# Fitting a minibinder to an archaeal asparaginase-type domain

A lone glutamate, tucked among leucines and valines, stands out on the surface studied here. The target is an asparaginase/glutaminase C-terminal domain-containing protein from a Thermoplasmatales archaeon, and its partner is an 86-residue helical minibinder.

Target sequence: MCEDVALVYFYPGMRADDIPEKKGIVIMGTGLGHVSKNLLSRLKELIENGSTVVMTSQCLYGRVNLNVYSTGRELLKIGVIPAEDMLPEVAYVKLMWVLAHAKDREEIKKLMLTNIAGEIGDRTLY

Starting binder: QNSKVERAFRRMRRLKRRFAIGHSPRATRVFDILERFAEAIIEIFAGDDEDDEEEVAEFFSKFLRPMVRVLRRRRRFRRRRRRRRQ

Modelled complex:
């Protein structure tokens, strides 16, 4: 297990340097996975330096949808992984396992977004 | 080793009942999902290596105690792993 992972609760006054440099970073964003725009360059820097950044929602039954906001689309563009309806604590632990077992960044993203045991909700409703 | 896991299971069962008595729907969902995830990881991705199986189980039992009971029912996978231990 790779334990070099941070679970970061987003709040509107959060500064860029409040996000630590770790191999994995799970962000608990608001609503659909939103963070303030001032954090974009920090997250881009972290990803460019080799970090994996995963977006989750603070809402218990929330689902991340980064395609509906301009900031969300920018997060996708820089490589932030949208964790769908995965609970933040689940994504945190899953990422620890994924980082230890995936061979490269492509496999990290694939494994994080693959439903292994019901951590990602069933889309039977379409 | 085995008795240590059994004691952890008893502790985790007590904690799970406490959460299930209704303190947190979030905690209940987290524990239920991580229990299934640890089980799946051991079966699918720990492979034939008993040391990897035990490492995963120990991590989840230390970090997420309610899943220890589920991991205990996977003891029959140990038969195939014993040959590879140093």
């Amino acid at each position: 297990m790779c334990e070099d992972v941070a679970l970061v609760y987003f709040y509107p006054g959060m500064r860029a340097d409040d996000i630590p440099e770790k191999k994995g970073i799970v962000i608990m964003g608001t609503g659909l996975g939103h963070v303030s725009k001032n954090l974009l360059s920090r997250l881009k820097e972290l990803i460019e330096n080799g970090s994996t950044v995963v977006m989750t929602s603070q809402c218990l039954y929330g689902r991340v949808n980064l395609n509906v906001y301009s900031t969300g689309r920018e997060l996708l563009k820089i490589g932030v992984i949208p964790a769908e309806d995965m609970l933040p604590e689940v994504a945190y632990v899953k990422l620890m396992w994924v980082l230890a077992h995936a061979k490269d960044r492509e496999e990290i993203k694939k494994l994080m977004l693959t439903n292994i045991a019901g951590e990602i909700g069933d889309r039977t409703l379409y | 080793q085995n008795s240590k896991v059994e004691r952890a299971f008893r502790r985790m069962r007590r904690l799970k009942r406490r959460f299930a008595i209704g303190h947190s729907p979030r905690a209940t969902r987290v524990f239920d999902i991580l229990e299934r995830f640890a089980e799946a990881i051991i079966e699918i991705f720990a492979g034939d290596d008993e040391d990897d199986e035990e490492e995963v189980a120990e991590f989840f039992s230390k970090f997420l105690r309610p899943m220890v009971r589920v991991l205990r029912r996977r003891r029959r996978f140990r038969r195939r792993r014993r040959r590879r231990r140093q």

Every structure and outcome here reflects a computer model's reading of the interface, with nothing measured at the bench.

That glutamate is target E89. Binder helix 2 runs past it, from target L60 toward W97, while helix 3 rests on target M1, Y92, V93 and M96. Each mutant is built from and compared with the template, the best design so far, and its changes are kept only if it becomes the new template. All changes are in the binder.

## Helix 2 and the neighbouring face of helix 3

Q: Binder F37, in helix 2, lies against target K94, W97, I116, A117 and E119. Should F37→L be considered a gain-of-binding mutant?

A: Yes, it gains predicted binding and becomes the template. Leucine keeps target K94, I116 and A117, while binder A40 reaches target I116 and binder F45 reaches target H101. A smaller hydrophobic side chain may let the helix settle closer.

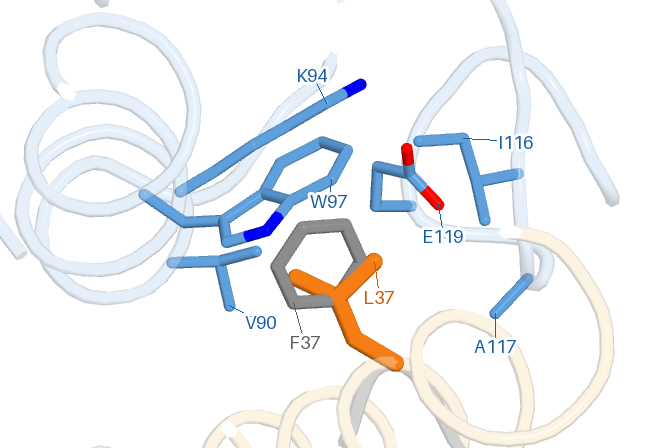
F37→L near target K94, W97 and I116, with the old side chain gray, the new one orange and target residues blue. Throughout, dashed lines are the polar contacts of just the one model drawn; only those that persist from model to model count as bonds in the text.

Q: In helix 2, R26 touches target L60 and forms a salt bridge with E89, and R29 meets target Y61 and L87 near the like-charged R123. Binder L34 covers target V90 and V93, and binder L37 meets target K94, I116 and A117. Might R26→M + R29→L + L34→F + L37→D make a weaker binder?

A: Yes, a far weaker one is predicted. The model cannot place it reliably, so no new contacts can be read. Burying aspartate at position 37 is a plausible cost, but no change is isolated.

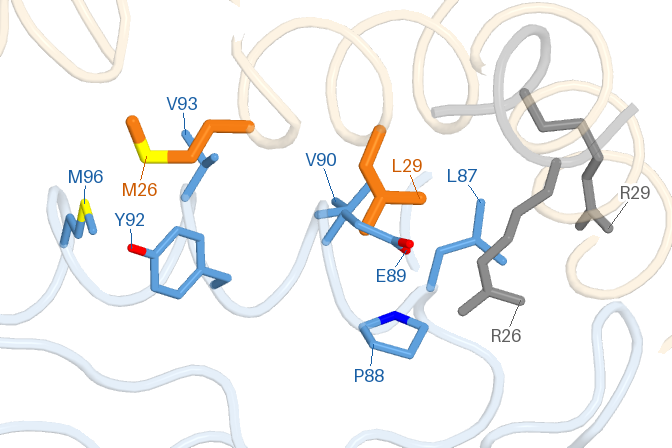
R26→M and R29→L laid onto the template's pose, near target L87, E89 and V90.

Q: Binder M67, in helix 3, has no lasting contact with the target. Does M67→L weaken binding?

A: No, predicted binding looks unaffected, and the template stays. Leucine makes no steady contact either, which may be why the swap matters little, although binder A40 leaves target I116.

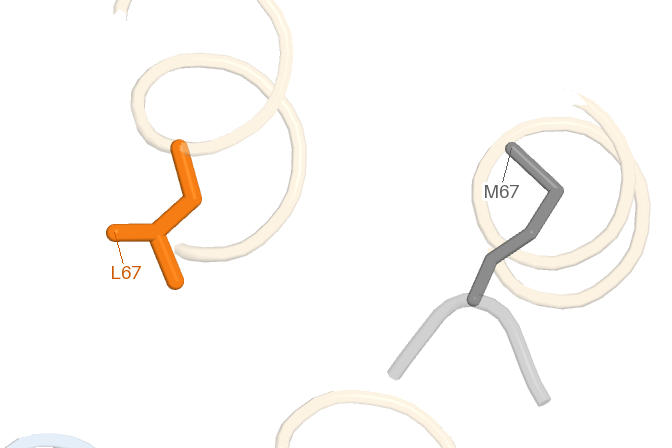
M67→L with the old binder laid onto the new pose and no target residue close enough to draw.

Q: Binder V70, a turn further on, also lacks a steady target partner. Does V70→L represent an improvement?

A: No, modelled binding is neither better nor worse, and the change is set aside. Leucine reaches target L7 and Y92, and binder M67 and L71 meet target E89, while binder R29 loses target Y61. Added contacts need not bring a gain.

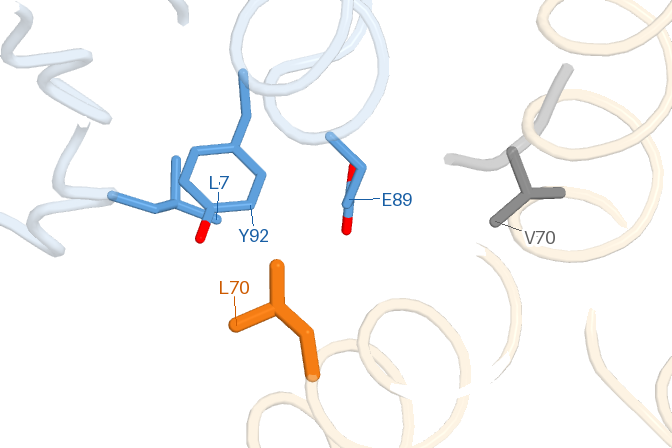
V70→L near target L7, E89 and Y92, with the old binder laid onto the new pose.

Q: Binder R26 pairs with target E89, binder L34 and L37 cover target V90, V93, K94 and I116, and F59 in helix 3 touches target M1, V93 and M96. Could R26→G + L34→V + L37→T + F59→L weaken the interaction?

A: Yes, it is predicted to weaken it greatly, leaving no dependable pose. Every replacement is smaller and glycine tends to loosen helices, so packing and helix stability may both suffer.

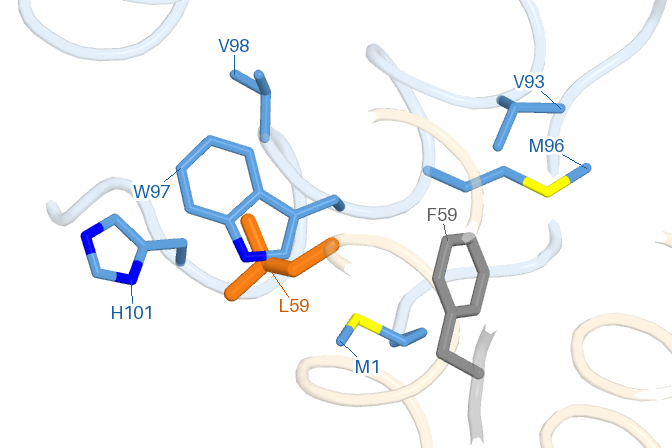
F59→L laid onto the template's pose, near target M1, V93 and M96.

## Around target E89, Y61 and M96

Q: Binder R26 rests on target L60 and pairs its charge with target E89. Should R26→E be considered a gain-of-binding mutant?

A: No, the computed effect is neutral, and arginine stays. Glutamate keeps target L60 but loses the salt bridge. The pose shifts, bringing binder F63 to target E3 and binder M67 to target E89 and Y92. Either the bridge is worth little or these contacts compensate.

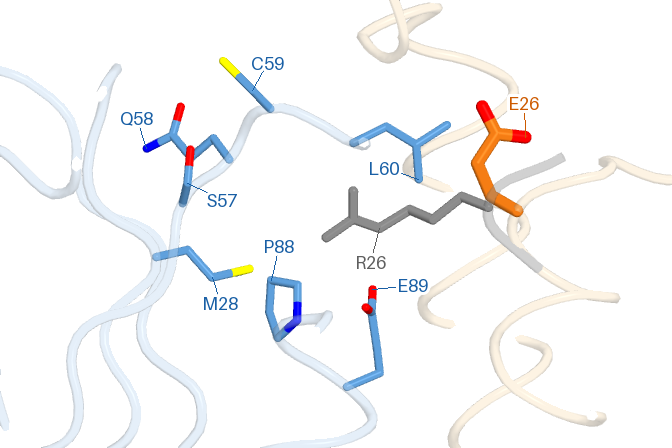
R26→E near target L60, P88 and E89.

Q: Take the same arginine, still against target L60 and E89. Can you tell whether R26→Y makes a weaker binder?

A: Not weaker; it is predicted to be stronger, in fact, and becomes the template. Tyrosine lies against target L60, Y61, L87 and E89 and hydrogen bonds to that glutamate. Binder F63 gains target E3, binder M67 gains target E89 and Y92, and binder V30 loses target L87. A ring with a polar tip seems well suited to a charge in greasy surroundings.

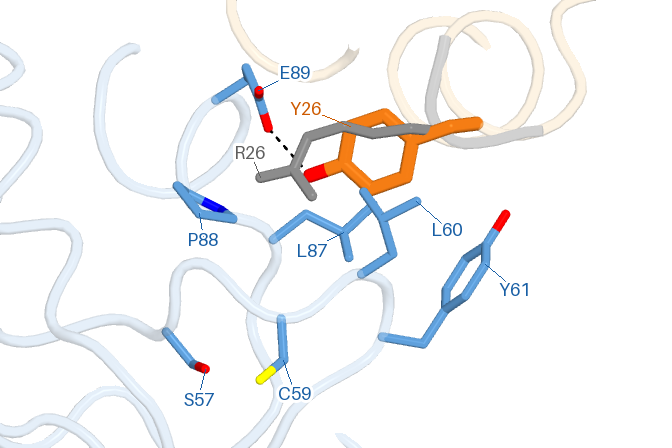
R26→Y among target L60, Y61, L87 and E89.

Q: Binder V30, a turn along helix 2, sits against target E89. Does V30→E weaken binding?

A: Yes, severely in the prediction, which finds no trustworthy docking. The likely reason is that a longer, negative side chain is pressed against the target's own negative charge.

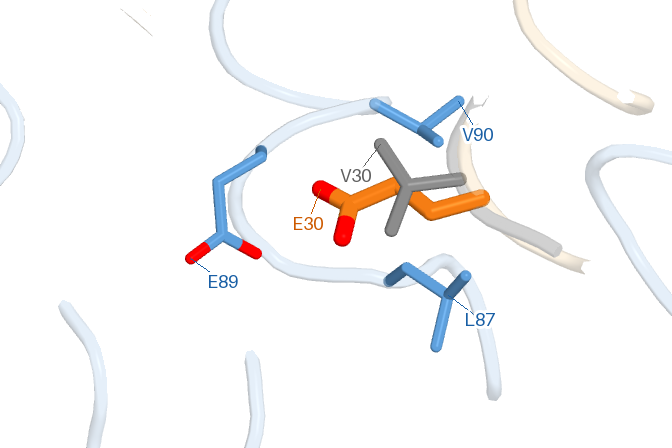
V30→E beside target L87, E89 and V90.

Q: Binder M12 and L15, in helix 1, have no steady target contact. Binder F59 covers target M1, V93 and M96, and binder F63 meets target E3 and M96. Is M12→N + L15→Q + F59→A + F63→M an improvement?

A: No, a predicted regression. Alanine only grazes target M1, though methionine touches target M1, E3 and M96 and binder F60 picks up target M1 and W97. Losing the ring at 59 probably hurts, but the polar changes in helix 1 could also unsettle the fold.

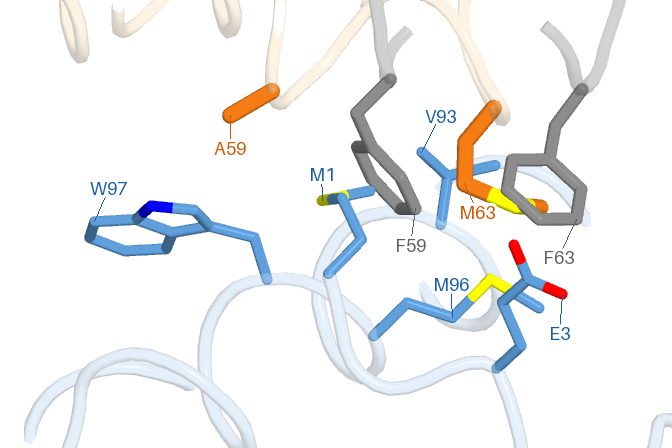
F59→A and F63→M near target M1, E3, V93 and M96.

Q: Binder Y26 contacts target L60, Y61 and L87 and hydrogen bonds to target E89. Could Y26→F weaken the interaction?

A: Yes, it is expected to weaken it. The ring keeps target L60, L87 and E89, but the hydrogen bond goes, and both this position and binder R29 lose target Y61. Since only the hydroxyl is removed, it appears to anchor the ring.

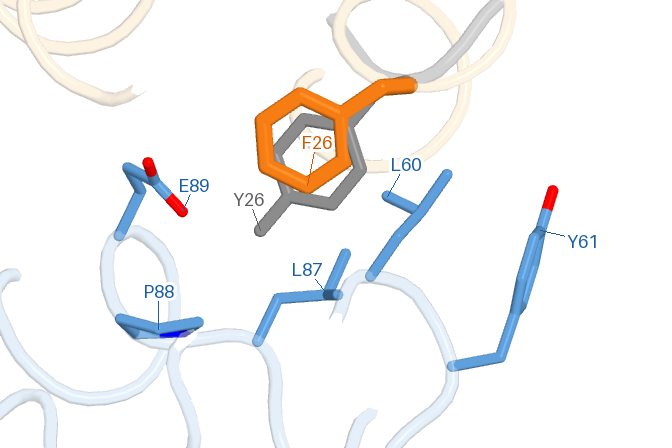
Y26→F among target L60, Y61, L87 and E89.

## The hydrophobic centre and its rims

Q: Binder L34 covers target V90 and V93, and binder R36 brushes target A117. In helix 3, R74 bonds to the backbone of target Q58 and forms a salt bridge with E89, while binder F77 skims target Y9. Should L34→I + R36→Y + R74→Y + F77→Y count as a gain of binding?

A: No, it loses a great deal of predicted binding. Isoleucine hardly reaches the target valines, position 36 stays marginal, and the tyrosines at 74 and 77 hold no steady contact. Looser central packing and the loss of binder R74's polar bonds are both plausible causes.

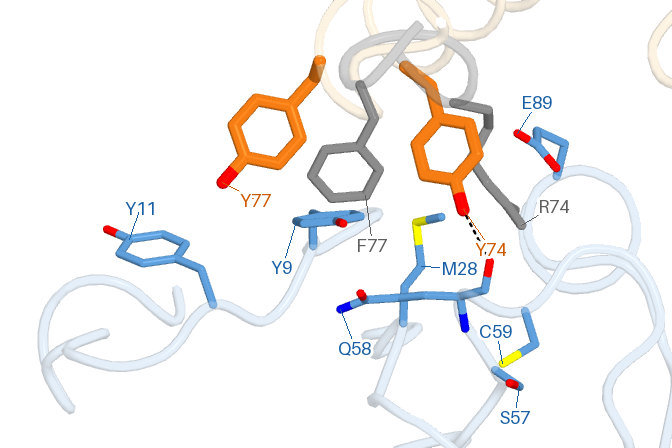
R74→Y and F77→Y near target Y9, Q58 and E89.

Q: Binder I41, in helix 2, leans on target W97, and L71, in helix 3, on target E89. Might I41→L + L71→R make a weaker binder?

A: Yes, a weaker one as modelled. Binder L41 keeps target W97 and adds I116, but the arginine finds no steady partner despite its opposite charge to the glutamate. Binder Y26 and R29 lose target Y61, and binder A40 loses target I116, suggesting a wider disturbance that either change could cause.

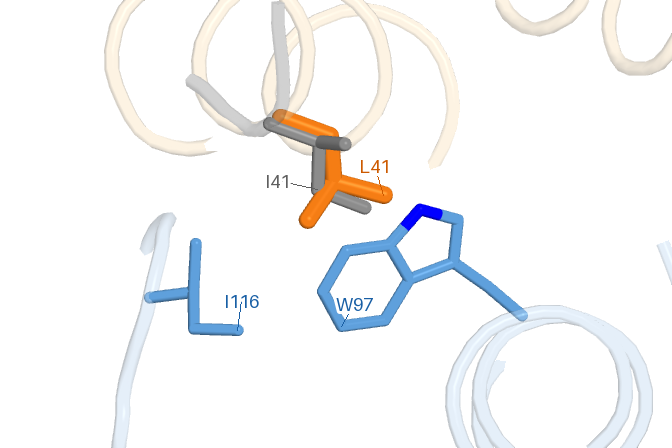
I41→L beside target W97 and I116.

Q: Binder R36 makes only glancing contact with target A117. Does R36→L weaken binding?

A: No, computed binding looks unaffected, and the template is retained. Leucine grazes the same residue, so this rim position probably contributes little.

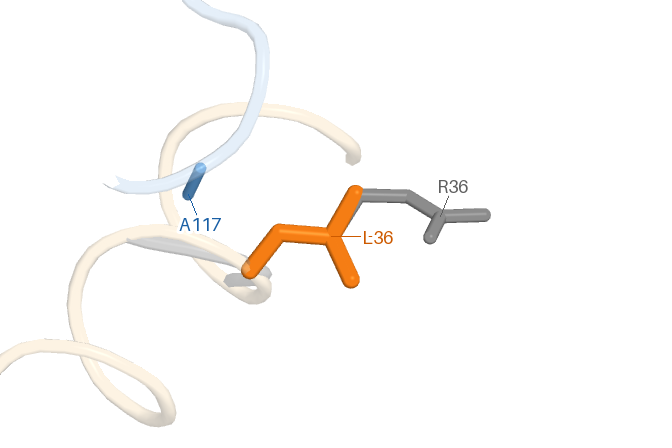
R36→L beside target A117.

Q: Binder L34 sits on target V90 and V93, and binder V70 now lightly touches target L7 and E89. Does L34→F + V70→L represent an improvement?

A: Yes, a predicted improvement, and both changes enter the template. Phenylalanine spans target E89, V90 and V93, leucine settles on target L7, and binder K62 reaches target E3. Larger hydrophobic groups may fill spare room. V70→L alone is neutral on an earlier template, which points toward the ring or the combination.

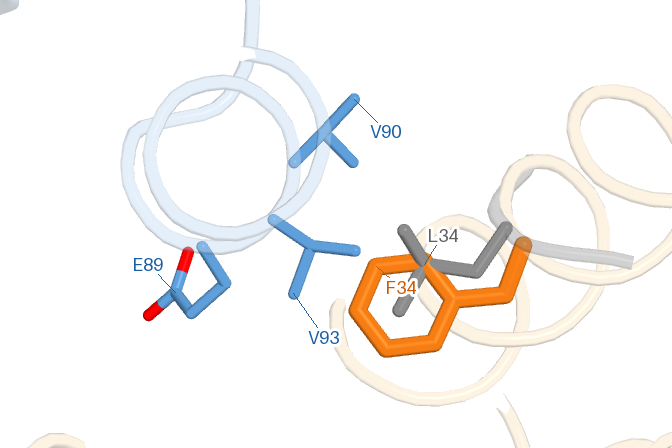
L34→F against target E89, V90 and V93.

Q: Binder K4 in helix 1 and I44 in helix 2 lack steady target contacts. Binder F63 meets target E3 and M96, and binder M67 meets target E89. Could K4→A + I44→Q + F63→M + M67→L weaken the interaction?

A: Unlikely; it is predicted to strengthen it, and this mutant becomes the template. Binder M63 keeps target M96, binder L67 keeps target E89, and the glutamine brushes target I116. Binder F45 gains target L111 and I116, while binder F34 loses target E89 and V90. These mixed shifts do not clearly explain the gain.

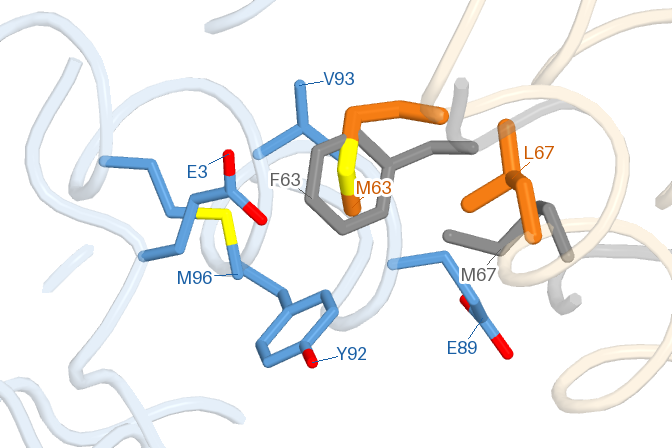
F63→M and M67→L near target E3, E89, Y92 and M96.

Q: Binder V5, in helix 1, has no steady target partner, while binder L37 meets target K94, I116 and A117. In helix 3, K62 forms a salt bridge with target E3, and binder R78 bonds to the backbone of target Q58. Should V5→L + L37→M + K62→V + R78→D be considered a gain-of-binding mutant?

A: No, predicted binding falls sharply. Methionine keeps the leucine's partners and adds target V90, but valine scarcely reaches target E3 and aspartate only skims target L60. Lost polar bonds and added negative charge near an acidic surface may be responsible, though no change is tested alone.

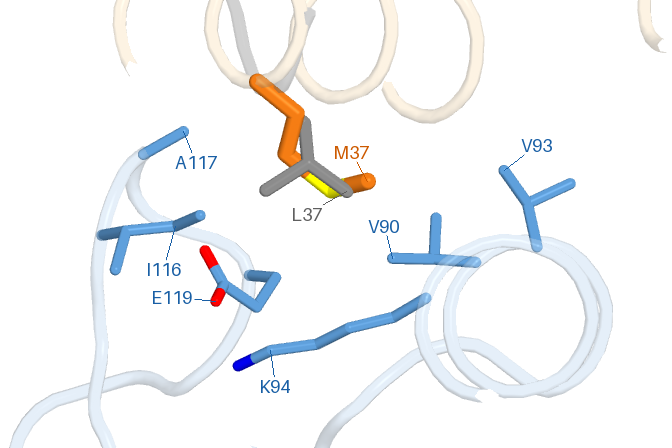
L37→M among target V90, K94, I116 and A117.

Q: Binder R36 and R78 bond to the target backbone at A117 and Q58, respectively. Binder L67 touches target E89, and binder L70 touches target L7 and Y92. Would R36→Y + L67→A + L70→M + R78→K make a weaker binder?

A: Not weaker, just about equivalent in the prediction, so the template stands. The backbone bonds go and position 67 loses contact, but methionine spans target L7, E89 and Y92, and binder F34 regains target E89 and V90. The new packing may offset the losses, and lysine preserves the charge at 78.

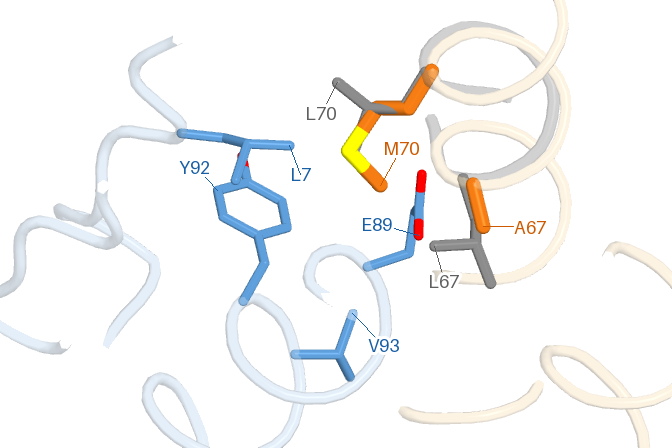
L67→A and L70→M near target L7, E89 and Y92.

## The whole interface

The best design carries K4→A + R26→Y + L34→F + F37→L + I44→Q + F63→M + M67→L + V70→L. It is predicted to bind far better than the start, with a confidently modelled interface.

Final binder: QNSAVERAFRRMRRLKRRFAIGHSPYATRVFDIFERLAEAIIEQFAGDDEDDEEEVAEFFSKMLRPLVRLLRRRRRFRRRRRRRRQ

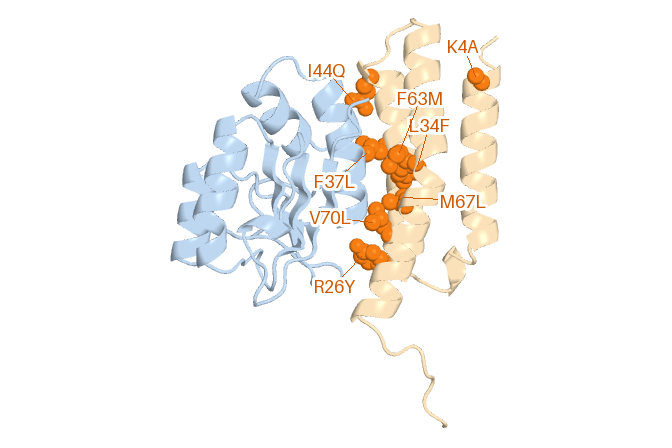
The final complex, with the target pale blue, the binder pale orange and side chains that differ from the start as orange spheres.

On binder helix 2, the predictions most clearly favor tyrosine at 26, hydrogen bonded to target E89, and leucine over phenylalanine at 37, against target K94 and I116. They also favor valine over glutamate at 30. The best model completes this hydrophobic face with binder F34 on target V93 and binder I41 and F45 on target W97.

On helix 3 the evidence comes mostly from combined changes and is less certain. It favors a large hydrophobic group at 59, leucines at 70 and 71, and positive side chains at 62, 74 and 78, facing target E3, E89 and Q58. Binder positions 36 and 67 look tolerant. The predictions argue against an acid at 30, against removing the hydroxyl at 26, and against shrinking several central hydrophobic side chains at once.